User: The target is a Macro domain-containing protein from Qingdaovirus.

Target sequence: MSIRIVKGDAITALLNGDIDYLVHQTNAVGGFGSGIAGQIRKRIPQAYQAYKDNYDFWINQGYDNIPLGNISTGGNVIHLHSQLNYGRSGKRYTNYGAMANGFNYLPEVLYDMDESPEDIVIGLPYLMGCGLGGGDWNIVYELIEQCLAPNVKEVIIYQL

Starting nanobody, numbered sequentially: QVQLVETGGGLVQAGGSLRLSCVASGGTFRVLRMGWFRQAPGKERDFVAGIRFKRGSTYYQDSVKGRFTISRDNAKNTVYLQMNSLKPEDTAVYYCKAKIVELGEDDILDDVWGRGTLVTVSS

Expert: All structures and binding effects here are computed predictions, not measurements, and may be mistaken.

User: What does L109→I do in the binder's CDR3? The leucine packs against target L14, L15 and G75, and its backbone hydrogen-bonds to Q46.

Expert: It is predicted to boost binding, and this mutant becomes the reference. Isoleucine keeps the backbone bond and trades target L14 for N76. Its earlier branching may fit this partly hydrophobic patch better, though contacts also shift elsewhere, with binder R55 losing its salt bridge to target D20.

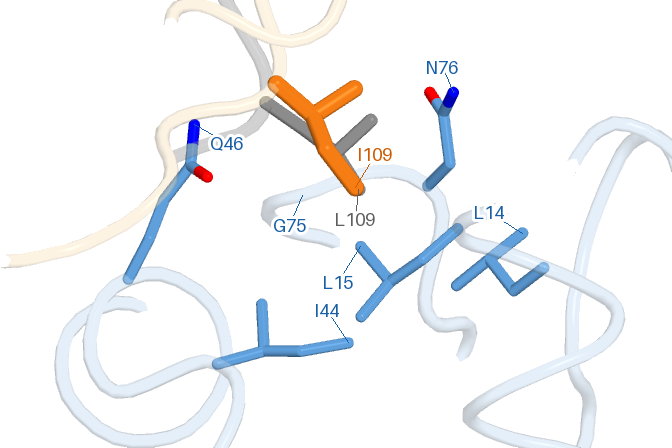
L109→I beside target L14, L15, G75 and N76, with the old side chain gray, the new one orange and target residues blue. Throughout, dashed lines are the polar contacts of just the one model drawn; a bond that most other predictions lack is treated as absent in the text.

User: And K99→R? The lysine hydrogen-bonds to target Y21 and N76 and forms a salt bridge with E115.

Expert: Predicted affinity decreases sharply. Arginine keeps those interactions and adds a hydrogen bond to the backbone of target D20, so the contacts don't explain the loss. Its bulkier tip may be hard to accommodate.

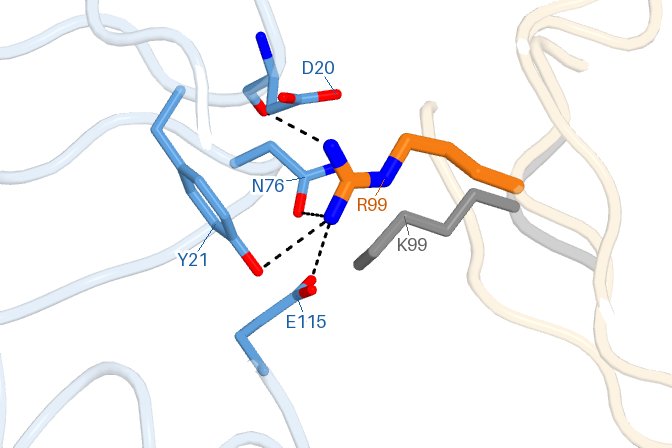
K99→R with target D20, Y21, N76 and E115.

User: What about L32→F, R52→G and K54→L together? Binder L32 grazes target residues 14–17 and N76, R52 bonds to D20 and the D119 backbone, and K54 pairs with D18.

Expert: These swaps are predicted to diminish binding greatly, and no reliable bound structure emerges. Removing two positive charges facing aspartates is a plausible cause, but the larger phenylalanine could also contribute.

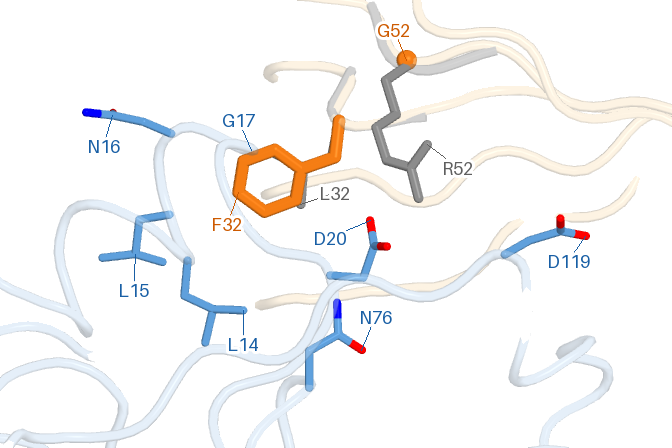
L32→F and R52→G laid onto the reference's pose, near target L15, D20 and D119.

User: Next come R30→K, V101→I and I109→V. Binder R30 hydrogen-bonds to the backbone of target L15, V101 brushes that leucine, and I109 packs against it.

Expert: Predicted affinity is essentially unchanged, so the reference stays. Lysine preserves the hydrogen bond, and I101 gains packing on target L15 while V109 loses it. One extra carbon may offset one removed.

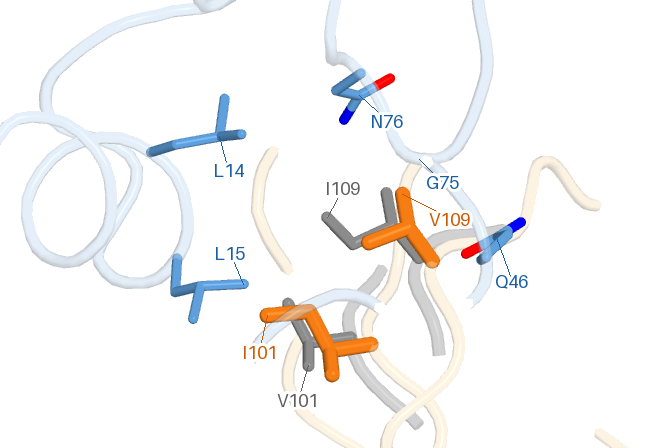
I109→V and V101→I near target L15, G75 and N76.

User: How about R52→Y, Y59→L and I108→V? Binder R52 forms a salt bridge with target D20, Y59 rests on D119, and I108 just reaches Q46.

Expert: Predicted affinity decreases steeply. L59 and V108 keep similar contacts, but Y52 merely lies against target D20, and binder R33 loses its bridge there too. Weaker charge pairing is a likely contributor, although no swap is isolated.

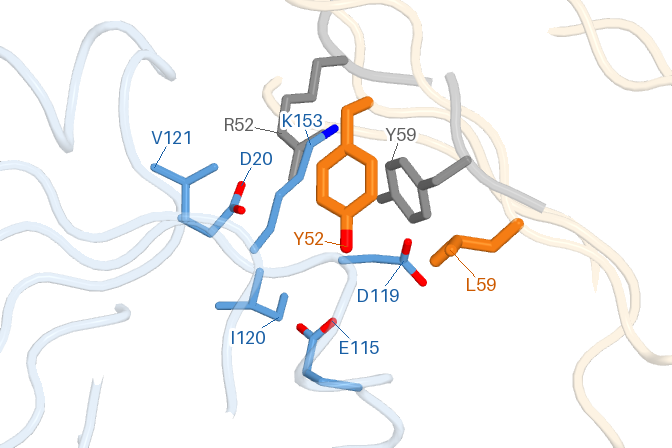
R52→Y and Y59→L near target D20, E115 and D119.

User: What of K54→G, Y59→S and I109→L? The old residues meet target D18, D119 and the L15 patch, respectively.

Expert: This mutant is predicted to diminish binding. S59 still touches target D119 and L109 remains packed, but glycine has no side chain to pair with D18. That loss and the return to leucine may both count.

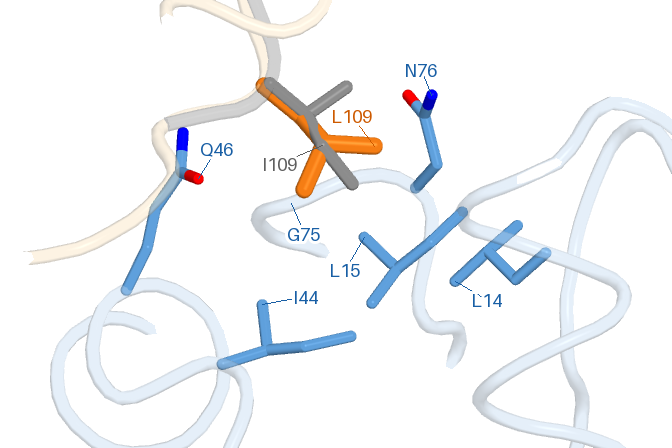
I109→L among target L15, I44, G75 and N76.

User: And Y59→K, V101→I and I109→T? Binder Y59 sits on target D119, V101 skims L15, and I109 packs against L15, G75 and N76.

Expert: A large decrease in affinity is predicted, with no dependable placement on the target. Threonine brings a hydroxyl into a partly greasy site, which may be costly, but the three effects can't be separated.

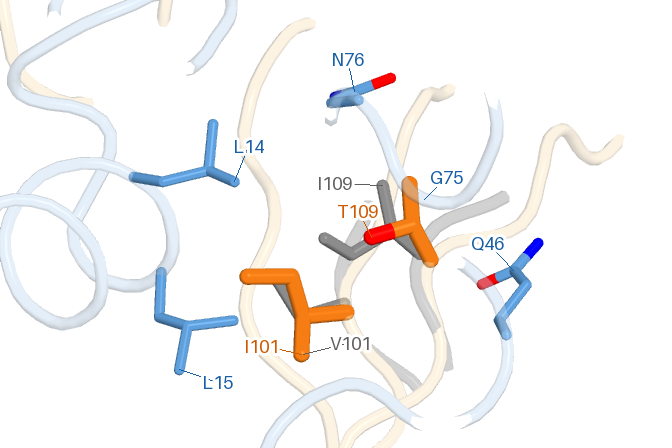
I109→T and V101→I near target L14, L15 and G75.

User: What does S57→Y do alone? This CDR2 serine has no lasting contact with the target.

Expert: Predicted affinity holds about level, and the swap isn't kept. Tyrosine hydrogen-bonds to target D119 and packs against D119 and K153. Meanwhile, binder R55 gains a salt bridge to target D20 and R33 loses one, so gains and losses may cancel.

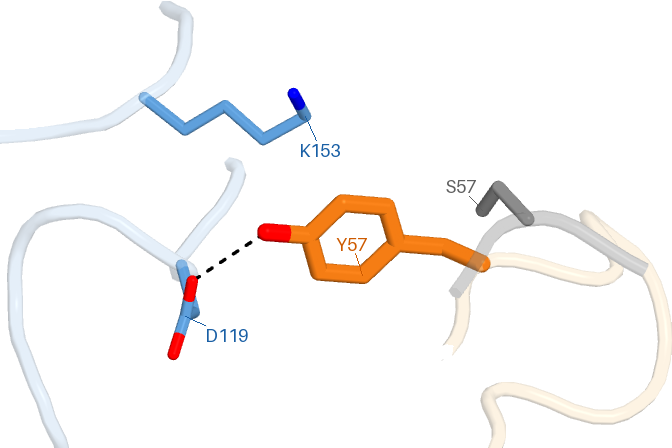
S57→Y beside target D119 and K153.

User: Consider K54→N, D106→T and D110→N. Binder K54 pairs with target D18, D106 lightly touches P45, and D110 makes no stable contact.

Expert: Together they are predicted to boost binding, giving a new reference. N54 hydrogen-bonds to target D18 and the N16 backbone, T106 packs against P45, and N110 grazes Q46. Threonine's methyl may suit the proline ring, and shedding two negative charges may help near an acidic surface. No single swap can take the credit.

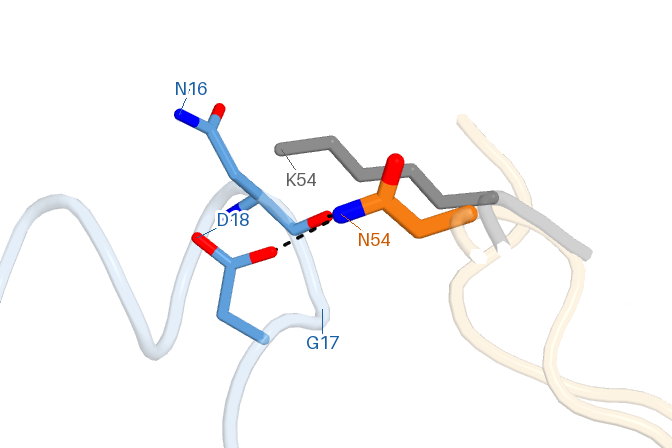
K54→N with target N16, G17 and D18.

User: What about R30→S, L32→T and I108→Y? Binder R30 bonds to the backbone of target L15, while L32 brushes the stretch around G17 and I108 brushes Q46.

Expert: Little change in binding is predicted, and the reference stands. S30 loses contact, but T32 settles against target G17 and Y108 against Q46. The added packing may compensate for the missing hydrogen bond.

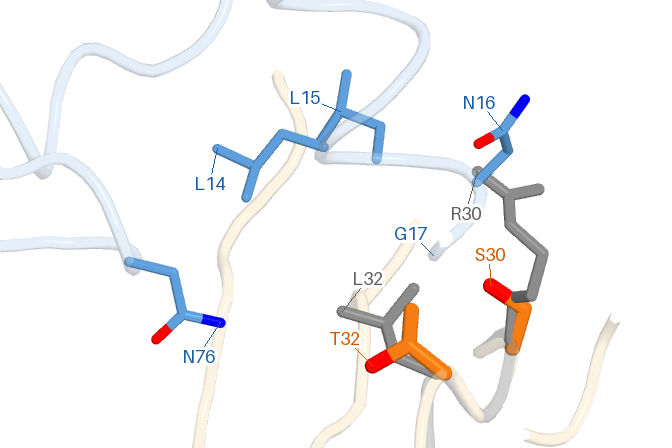
L32→T and R30→S near target L15, N16 and G17.

User: And R33→N, Y59→I and K99→T? Binder R33 forms salt bridges with target D20 and E115, Y59 lies on D119, and K99 bonds to Y21, N76 and E115.

Expert: Predicted affinity decreases heavily. I59 still meets target D119, but N33 loses contact and T99 hardly reaches N76. Short, neutral side chains probably cannot replace two long, positive ones here, even though binder R52 picks up target E115.

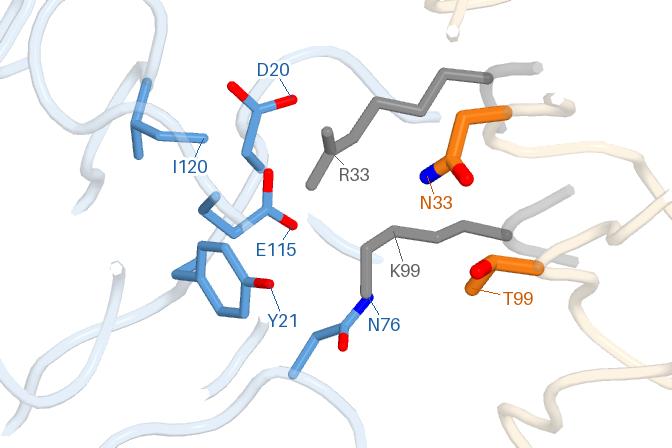
R33→N and K99→T near target D20, Y21, N76 and E115.

User: What happens with N54→K, T106→D and I109→L? Binder N54 bonds to target N16 and D18, T106 rests on P45, and I109 covers L14, L15, G75 and N76.

Expert: These reversions are predicted to diminish binding substantially. K54 forms a salt bridge with target D18, and D106 forms one with K42, but packing on P45 disappears and L109 loses L14 and N76. The lost packing may outweigh exposed salt bridges, which compete with water.

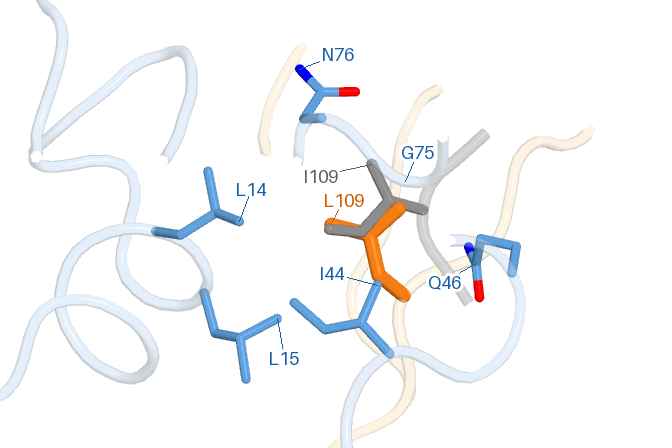
I109→L near target L14, L15, G75 and N76.

User: How about N54→K, S57→Y and Y59→R? Binder N54 bonds to target N16 and D18, S57 has no steady partner, and Y59 packs against D119.

Expert: Predicted affinity increases, and this mutant becomes the reference. K54 pairs with target D18, Y57 engages D119 and K153, and R59 adds a salt bridge to D119 and a hydrogen bond to S116. Since S57→Y alone is neutral in an earlier reference, arginine's charge pairing is a reasonable explanation, though the swaps may cooperate.

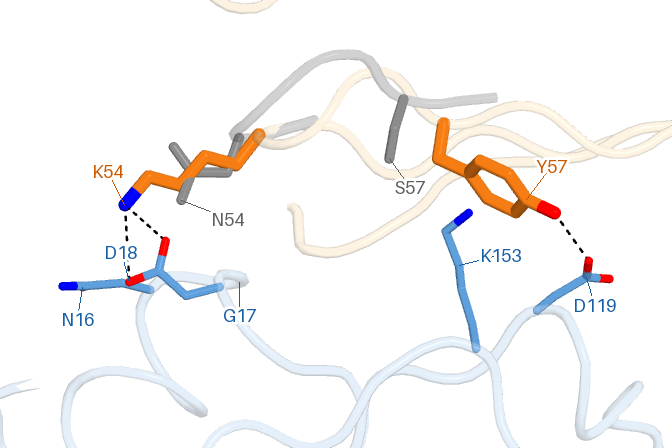
N54→K and S57→Y with target D18, D119 and K153.

User: Next are Y57→L, T106→I and I109→L. Binder Y57 contacts target D119 and K153, T106 sits on P45, and I109 occupies the L14–L15 patch.

Expert: The prediction is a steep decrease in affinity. I106 keeps target P45 and L109 trades L14 for I44, while L57 loses contact. Leucine cannot reproduce tyrosine's hydrogen bond, and position 109 again appears to favor isoleucine, so both may contribute.

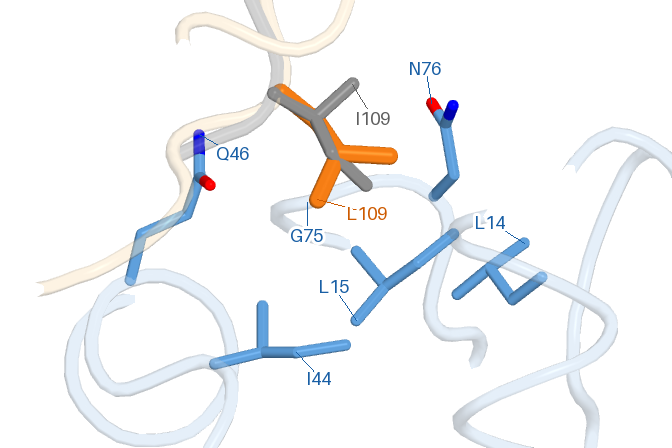
I109→L beside target L14, L15, I44 and N76.

User: What of R30→K, R33→Y and R55→P? Binder R30 meets target L15 and N16, R33 pairs with D20 and E115, and R55 contacts G17, D18 and D20.

Expert: They are predicted to diminish binding severely, leaving no trustworthy model of the complex. K30 is tolerated in an earlier mutant, so suspicion falls on the two lost charges near target D20. Proline may also distort CDR2.

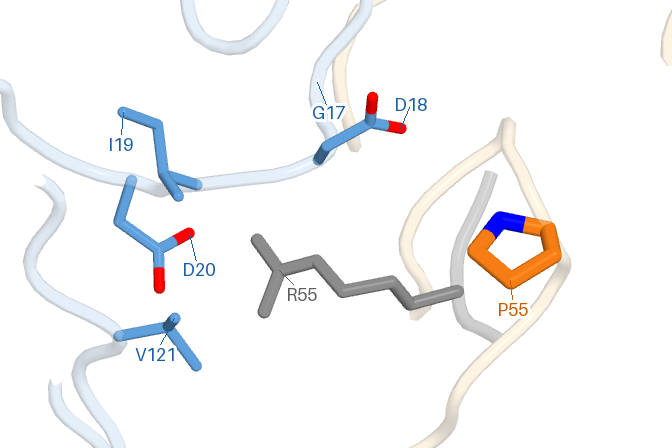
R55→P near target G17, D18 and D20.

User: And R55→Y, Y57→L and I109→A? Binder R55 bridges to target D20, Y57 bonds to D119, and I109 packs against L14 and L15.

Expert: Predicted affinity decreases markedly, and the binding position becomes uncertain. The swaps remove a charge, a hydroxyl and hydrophobic bulk, probably weakening several parts of the interface at once.

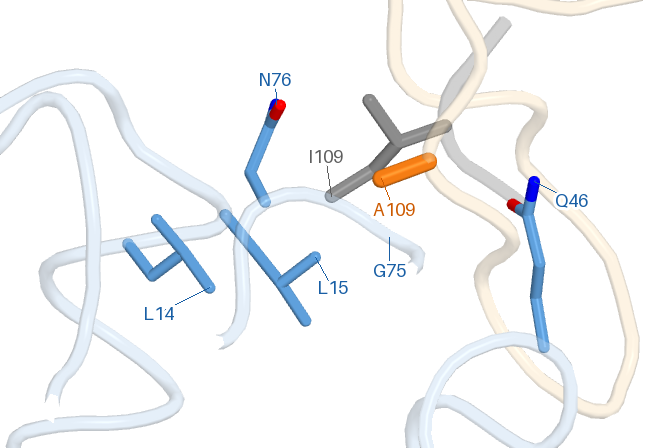
I109→A near target L14, L15, G75 and N76.

User: What about R30→F, K99→S and D107→M? Binder R30 bonds to the backbone of target L15, K99 packs against N76, and D107 touches L15 and shares a backbone hydrogen bond with R43.

Expert: This combination is predicted to diminish binding considerably. F30 and M107 both pack against target L15, but the two hydrogen bonds vanish and S99 loses contact. Added hydrophobic surface apparently doesn't make up for those losses.

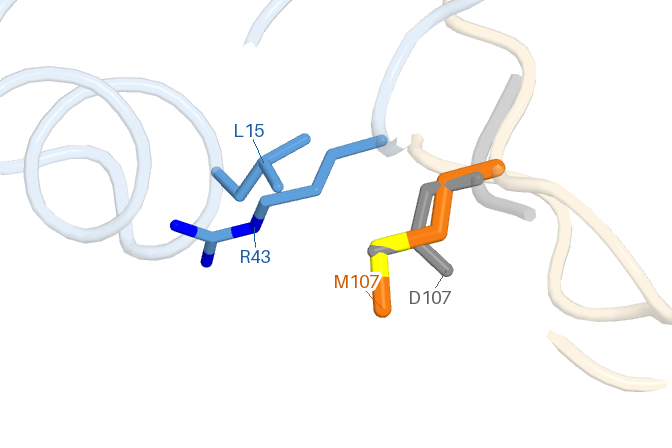
D107→M beside target L15 and R43.

User: Which design is best overall, and what does this target want?

Expert: The best carries S57→Y, Y59→R, D106→T, L109→I and D110→N, with K54 restored. Its modelled interface is confident, and its predicted affinity is far above that of the start.

Its sequence is: QVQLVETGGGLVQAGGSLRLSCVASGGTFRVLRMGWFRQAPGKERDFVAGIRFKRGYTRYQDSVKGRFTISRDNAKNTVYLQMNSLKPEDTAVYYCKAKIVELGETDIINDVWGRGTLVTVSS

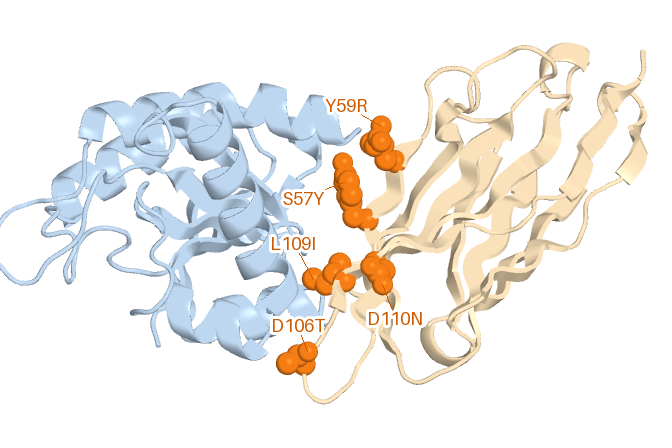
The whole final complex, with the target pale blue, the binder pale orange and side chains that differ from the start as orange spheres.

The predictions favor long, positive side chains facing the target's acidic residues: binder R33, R52 and R55 around D20 and E115, and R59 beside Y57 at D119. Binder position 54 accepts lysine or asparagine, both able to bond to target D18.

In CDR3, they favor isoleucine at 109 against target L14, L15, G75 and N76, threonine at 106 against P45, and keeping K99 and D107. Binder positions 30, 32, 101 and 108 tolerate some changes.

They disfavor arginine at 99, leucine at 109, and combinations that strip the arginines around target D20 or put alanine or threonine at 109. Most of these preferences come from grouped swaps, and extra contacts alone don't ensure higher predicted affinity.